Designing a minibinder against a PqqD family protein

The binder covers a patch of beta strands and adjoining loops on a PqqD family protein from Ectothiorhodospiraceae. Tyrosine, valine and tryptophan side chains give this surface a nonpolar character, with histidines, arginines and a glutamate close by.

Target sequence: MASAPDPNPATTQRCWQAATLPAAHIRQWEQRWVVYDHRSGETHLLEGAAGALFQWLHQAPRTEMELIEKCDRDWGQDVADAEAFTEQLLAELRRRQLVKERK

Starting binder, 75 residues: SREEAIRPALNFIAALYMIIMEKSGKEEDDDEVEELKELLKEVLKDHGVDVSEEELKELFEELREMVKERRRRRR

In silico complex, binder last:
């Protein structure tokens, strides 16, 4: 047996997608996004990186690695740990039911 | 119901209006108002609600009152 470590490549290979919302229901004003979720009737205000990441996911599903690389590229000068930062943003968006993990 | 679709749409547009008023120094911009009216119409259409131009004007006046009341209560 060559190895039996318990790596978690599935965590970095997770694929995320945004809820399917009409583009007209997502409006941006500088660093604020107002998102209308017709499924619940809720309106969300997203700011900064959370809004930008949501918008990027709304364009297409992305792997968690892609999301981490985007966060590092776009905000890496301002955060110490791009992976943790990305996971915090995803958790916030998931709590709002605006994104979900693809199976 | 038609009213159940209209209220969430109005809440969405009101949130945008509040942001625009905050950023513009609290003056209305006719071009931004027209954009919000067209957006309201589009959102309602996505819910299967078609509105006449007269009804759209009435809804937008209701929206203005909602926003004015919300801004007054925040002060």
């Amino acid at each position: 047996m060559a190895s039996a470590p318990d790596p978690n490549p599935a965590t970095t290979q997770r694929c995320w997608q945004a809820a399917t919302l009409p583009a007209a229901h997502i409006r941006q004003w500088e660093q604020r996004w107002v998102v209308y979720d017709h499924r619940s009737g809720e309106t969300h205000l997203l700011e900064g990186a959370a809004g930008a990441l949501f918008q990027w996911l709304h364009q297409a599903p992305r792997t968690e690695m892609e999301l981490i690389e985007k966060c590092d590229r776009d905000w890496g000068q301002d955060v110490a740990d791009a992976e943790a930062f990305t996971e915090q943003l995803l958790a916030e968006l998931r709590r709002r039911q605006l994104v979900k993990e693809r199976k | 119901s038609r009213e159940e679709a209209i209220r969430p749409a109005l809440n969405f547009i009101a949130a945008l209006y509040m942001i625009i008023m905050e950023k513009s120094g609290k003056e209305e911009d006719d071009d931004e108002v027209e954009e919000l009216k067209e957006l309201l119409k589009e959102v309602l259409k996505d819910h299967g609600v078609d509105v006449s131009e007269e009804e759209l004007k009435e809804l937008f006046e209701e929206l203005r009152e909602m926003v004015k009341e919300r801004r007054r209560r925040r002060r």

The binder's first helix lies across target Tyr36, Val34 and Trp29, while its second meets Tyr36 and the loop holding Ala24 and His25. Every complex here is a model, and every outcome is predicted from it rather than measured. Each variant is compared with the parent sequence, the best design so far, and a change is carried forward only if it comes out ahead.

1. Phe12Leu is predicted to diminish binding sharply. In the first helix, Phe12 rests against target His25, Val34 and Tyr36; with leucine, the binder cannot be placed reliably. Leucine is still hydrophobic, so the ring's size or flat shape probably matters.

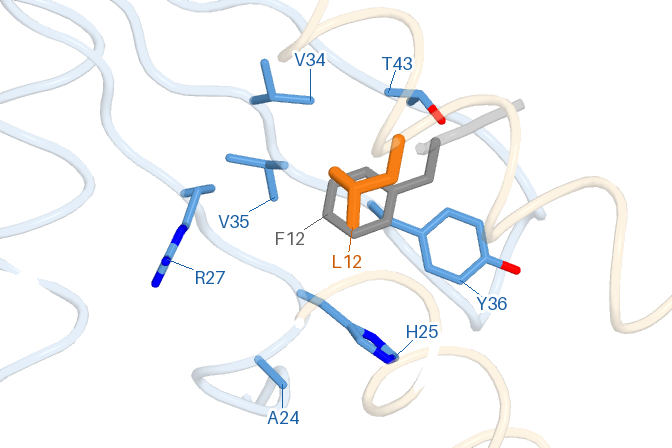
Phe12Leu, with the old side chain gray, the new one orange, and target residues including His25, Val34 and Tyr36 blue. The close-ups each come from a single predicted structure, whose polar contacts are dashed; the text counts only contacts that most of the models share.

2. Leu16Phe is predicted to be neutral, so leucine stays. Either side chain reaches from the first helix to target Arg27 and Val34, although binder Pro8 loses touch with target Gly41 in the variant. The site seems to accept a ring without rewarding it.

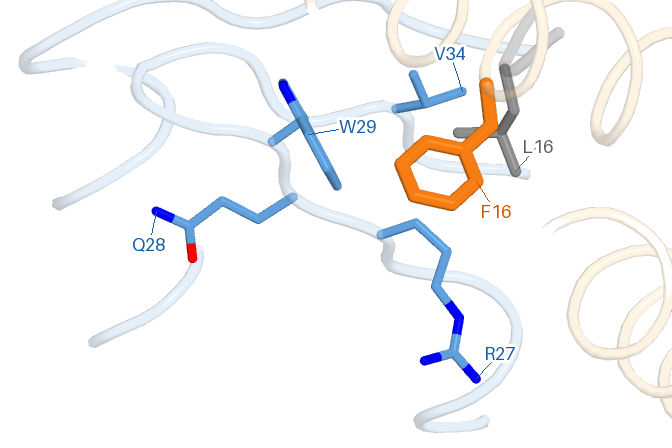
Leu16Phe beside target Arg27, Trp29 and Val34.

3. With Val43Asn, the modelled interaction gets much weaker. Val43, in the second helix, leans on target Tyr36, whereas the variant has no dependable binding arrangement. Asparagine may be giving up water without finding replacement hydrogen bonds.

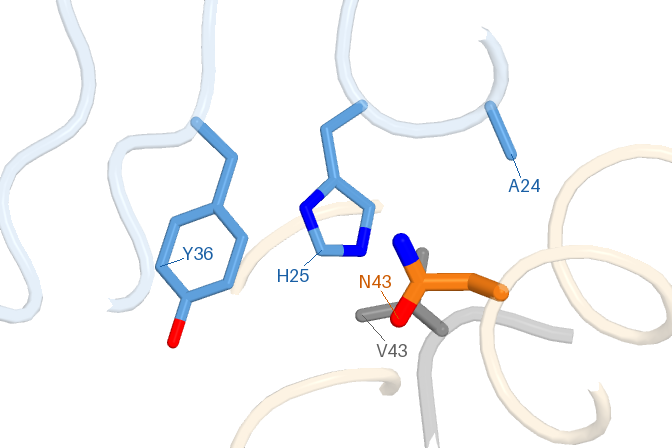
Val43Asn near target Ala24, His25 and Tyr36.

4. Val43Phe comes out behind in the prediction. Valine's contact with target Tyr36 gives way to an uncertain placement. Nonpolar character alone is evidently insufficient, and the ring may be too large for the space.

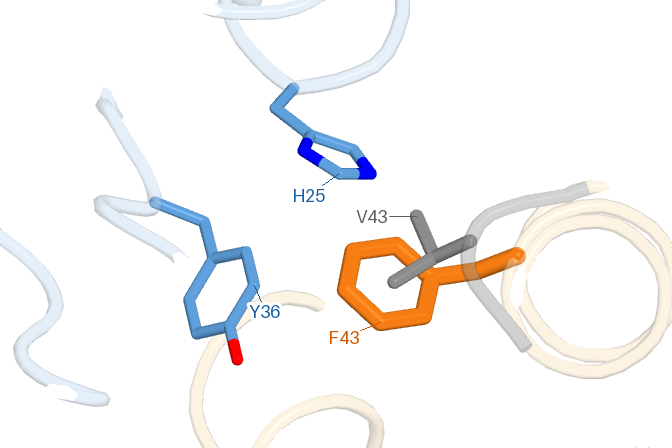
Val43Phe with target His25 and Tyr36.

5. Val43Ala is predicted to be deleterious. The complex is again poorly defined, and a lone methyl group probably cannot cover target Tyr36 as valine does. Together, the changes here suggest a need for a medium-sized nonpolar side chain, with polarity costing most.

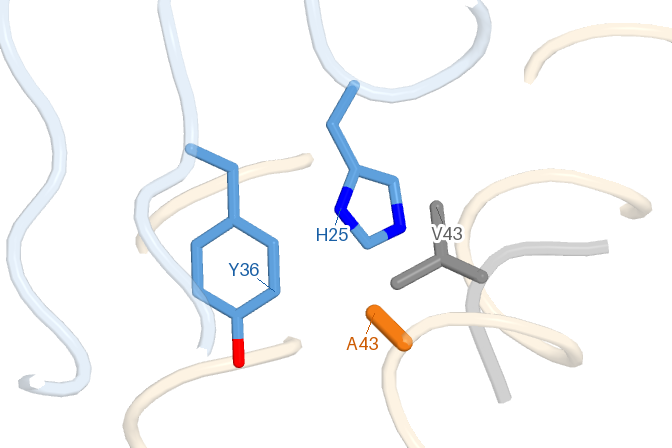
Val43Ala next to target His25 and Tyr36.

6. Leu39Ala weakens the modelled interaction. From the second helix, Leu39 contacts target Ala24 and Arg27, but the alanine variant finds no convincing fit. Shortening the side chain may remove packing against the target, support between the binder's helices, or both.

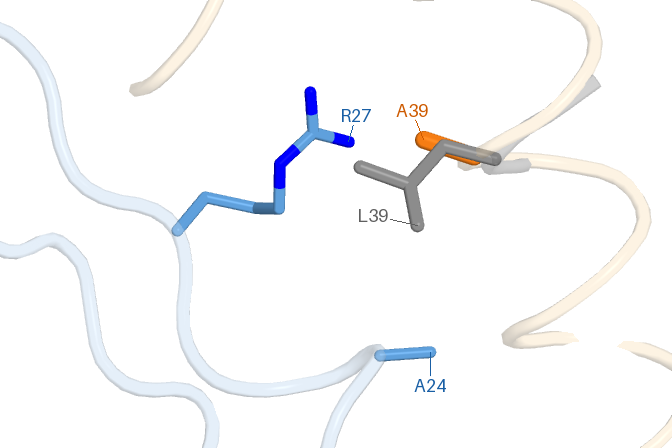
Leu39Ala laid onto the earlier design's pose, with target Ala24 and Arg27.

7. Ile19Val is predicted to boost binding and enters the parent sequence. Both residues, in the first helix, sit against target Trp29 and Arg32, so the contacts do not explain the gain. Valine keeps isoleucine's branching near the backbone with one carbon fewer, and perhaps fits more comfortably.

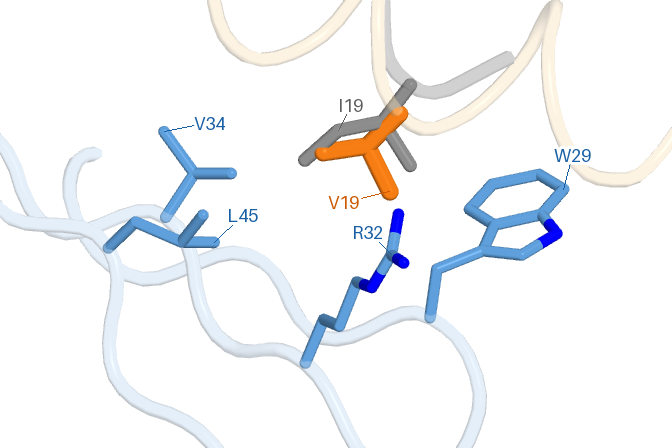
Ile19Val among target Trp29, Arg32, Val34 and Leu45.

8. Glu35Asp leaves the prediction essentially unchanged and is not kept. Glu35, in the second helix, only grazes target Arg27, and the shorter aspartate makes no consistent contact. This pairing of opposite charges appears to contribute little.

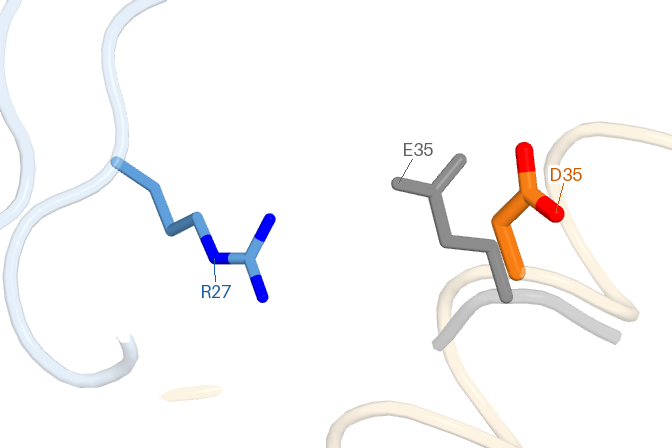
Glu35Asp and target Arg27.

9. Leu16Met is inferior by the score. Methionine retains leucine's contacts with target Arg27 and Val34 and adds Trp29, while binder Lys23 loses its own contact with that tryptophan. The exchange, or the cost of ordering a flexible side chain, could account for the decline.

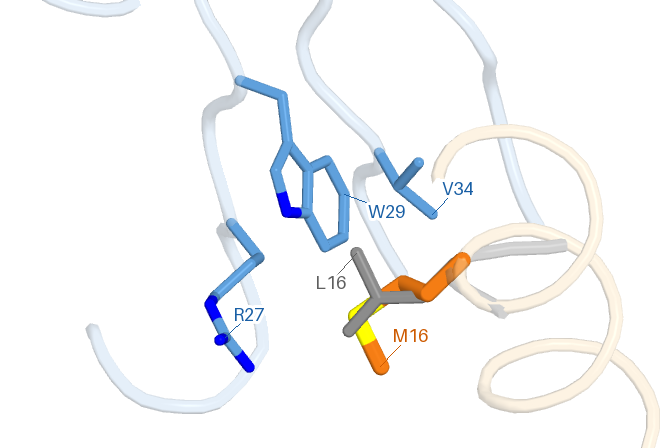
Leu16Met alongside target Arg27, Trp29 and Val34.

10. Ala9Tyr is predicted to diminish binding. Ala9, in the first helix, scarcely reaches target Tyr36; tyrosine packs against it, and binder Glu32 gains contact with target Trp29. However, binder Pro8, Val43 and Asp46 lose, respectively, packing with target Gly41, packing with Tyr36 and a hydrogen bond to His25. The added bulk seems to unsettle the surrounding interface.

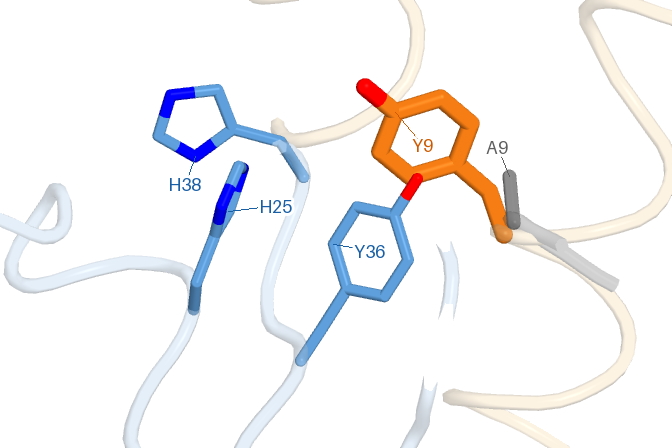
Ala9Tyr near target His25, Tyr36 and His38.

11. Leu16Arg falls far behind in the prediction. Leucine's packing with target Arg27 and Val34 is replaced by an unreliable fit. Arginine would bring positive charge beside another arginine and a nonpolar valine, a likely mismatch with both.

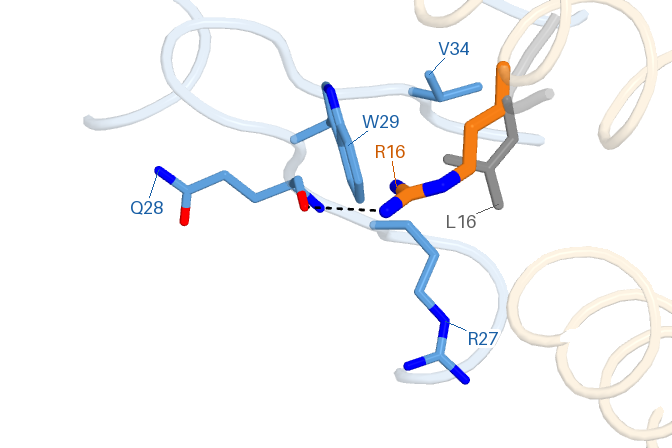
Leu16Arg with target Arg27, Trp29 and Val34.

12. Phe12Val makes the modelled interaction much weaker. Without the ring against target His25, Val34 and Tyr36, the binder's position is uncertain. As with leucine, a smaller aliphatic group seems unable to fill this site.

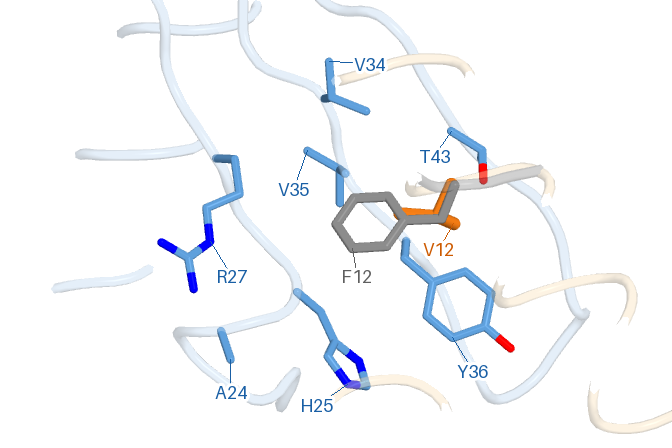
Phe12Val laid onto the earlier design's pose, near target His25, Val34 and Tyr36.

13. Val19Leu comes out behind in the prediction. Leucine keeps valine's contacts with target Trp29 and Arg32 and also reaches Val34. Since valine outperforms both leucine and isoleucine, compactness may matter more here than extra reach.

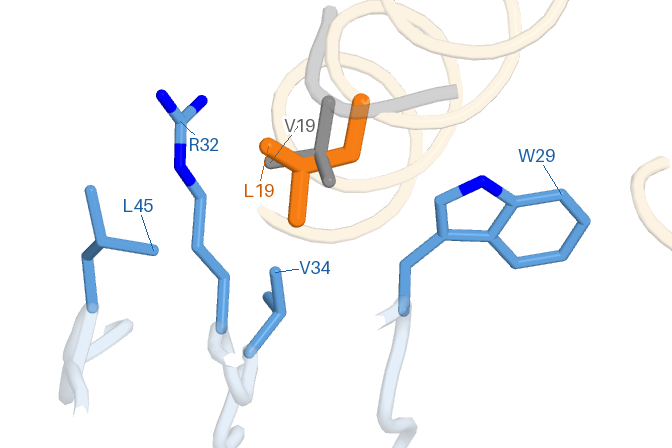
Val19Leu among target Trp29, Arg32, Val34 and Leu45.

14. Ala9Asn is predicted to be strongly deleterious. Alanine just brushes target Tyr36, and with asparagine no trustworthy complex emerges. Both replacements at this position suggest limited room; asparagine is also polar and less suited to a helix.

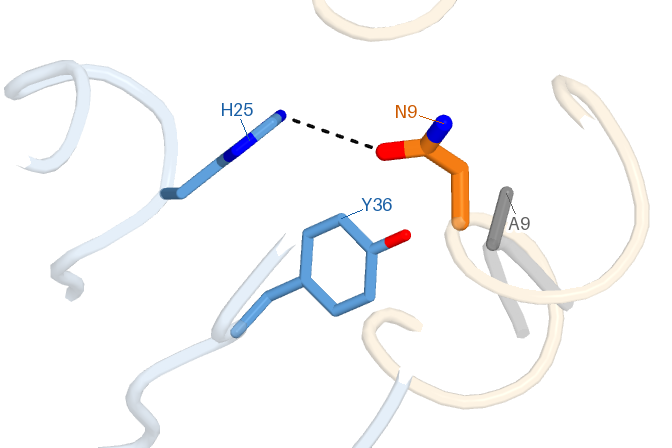
Ala9Asn beside target His25 and Tyr36.

15. Phe12Tyr is predicted to boost binding greatly, and joins Val19 in the parent sequence. The ring still lies against target His25, Val34 and Tyr36, while the new hydroxyl hydrogen-bonds to the backbone of Ala24, His25 and Ile26. Binder Glu42 also picks up contact with target Ala24, and binder Val43 with target His25. Tyrosine probably succeeds by preserving aromatic packing while anchoring its tip to backbone polar groups.

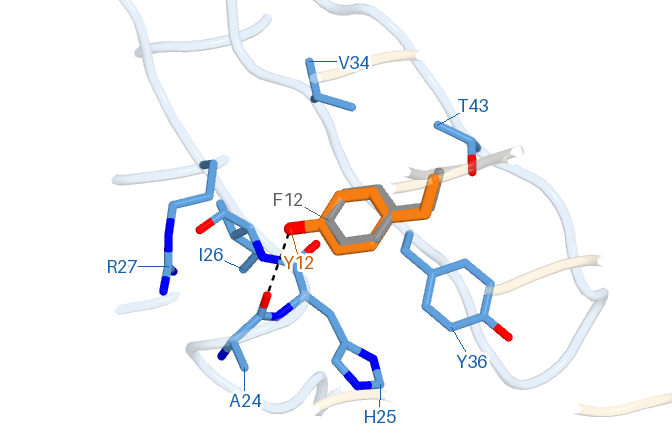
Phe12Tyr with target Ala24, His25, Ile26, Val34 and Tyr36.

16. With Asp46Tyr, the modelled interaction gets stronger, and the change is carried forward. This second-helix position trades a hydrogen bond to target His25 for packing against Pro22, His25 and His38. A broad aromatic side chain plausibly suits these ring-bearing loop residues better than a small charged group that favors water.

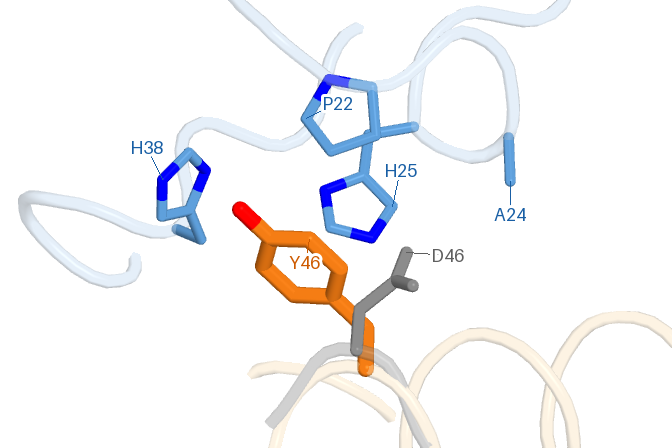
Asp46Tyr near target Pro22, His25 and His38.

17. Tyr12Lys is far inferior by the score. Tyrosine's ring packing and hydrogen bonds to the backbone of target Ala24 and Ile26 disappear; the binder shifts, and lysine forms a salt bridge with the target's Glu42. Binder Pro8 leaves target Tyr36 and Gly41, and binder Leu16 exchanges target Arg27 for Leu45. Binder Lys23 pairs with target Glu47, but binder Asp29 approaches the similarly charged target Glu30. The new salt bridges apparently cannot replace the aromatic anchor.

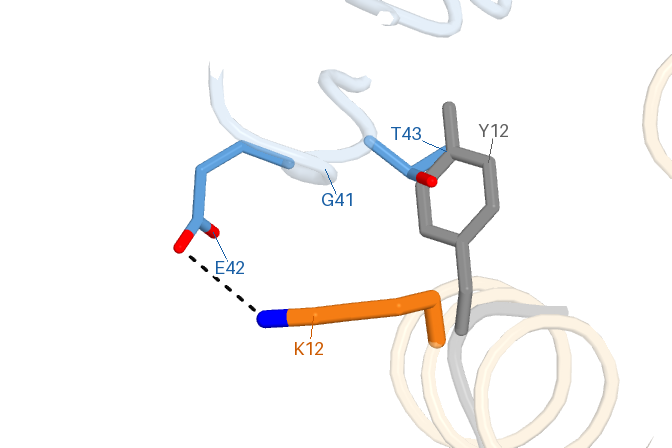
Tyr12Lys with the old binder laid onto the new pose, beside target Gly41, Glu42 and Thr43.

18. Lys23Ile is predicted to be neutral, so lysine remains. Both residues reach from the first helix to target Trp29 and Glu30, but isoleucine gives up the salt bridge to Glu30. Binder Val19 meanwhile swaps target Trp29 for Val34. The bridge seems dispensable, perhaps because nonpolar packing compensates.

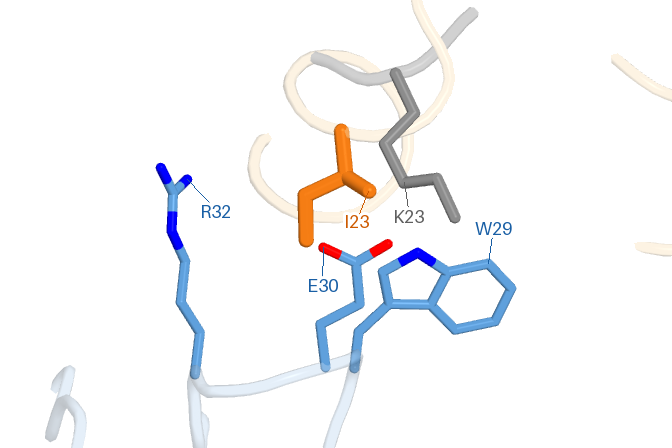
Lys23Ile next to target Trp29, Glu30 and Arg32.

The best design overall is Phe12Tyr/Ile19Val/Asp46Tyr, which comes out far ahead of the start in the prediction and has a confidently modelled interface.

Final binder sequence: SREEAIRPALNYIAALYMVIMEKSGKEEDDDEVEELKELLKEVLKYHGVDVSEEELKELFEELREMVKERRRRRR

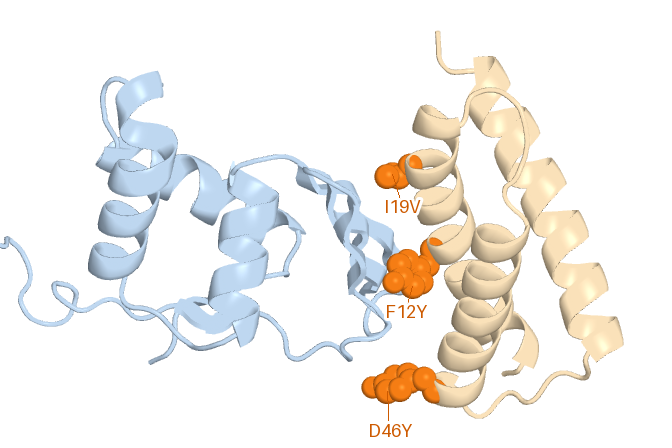
The final complex, with the target pale blue, the binder pale orange and the Phe12Tyr/Ile19Val/Asp46Tyr side chains as orange spheres.

Above all, the predictions favor tyrosine at binder position 12, with its ring against target His25, Val34 and Tyr36 and its hydroxyl bonded to the backbone of Ala24 and Ile26. Along the first helix, they favor a small alanine at 9, leucine or phenylalanine at 16, and a compact valine at 19. Along the second, they favor leucine over alanine at 39, valine at 43, and tyrosine at 46 to cover the target's loops. Binder positions 23 and 35 each tolerate the one change tried. Binder Pro8, Ile20, Glu22, Glu42 and His47 also contact the target, but their importance is untested.

The models argue against removing the ring at 12, placing arginine or methionine at 16, enlarging 9 or 19, and making 43 polar, bulky or very small. An added contact does not guarantee an improvement: the predictions favor side chains that fit their own site while leaving the neighboring packing intact.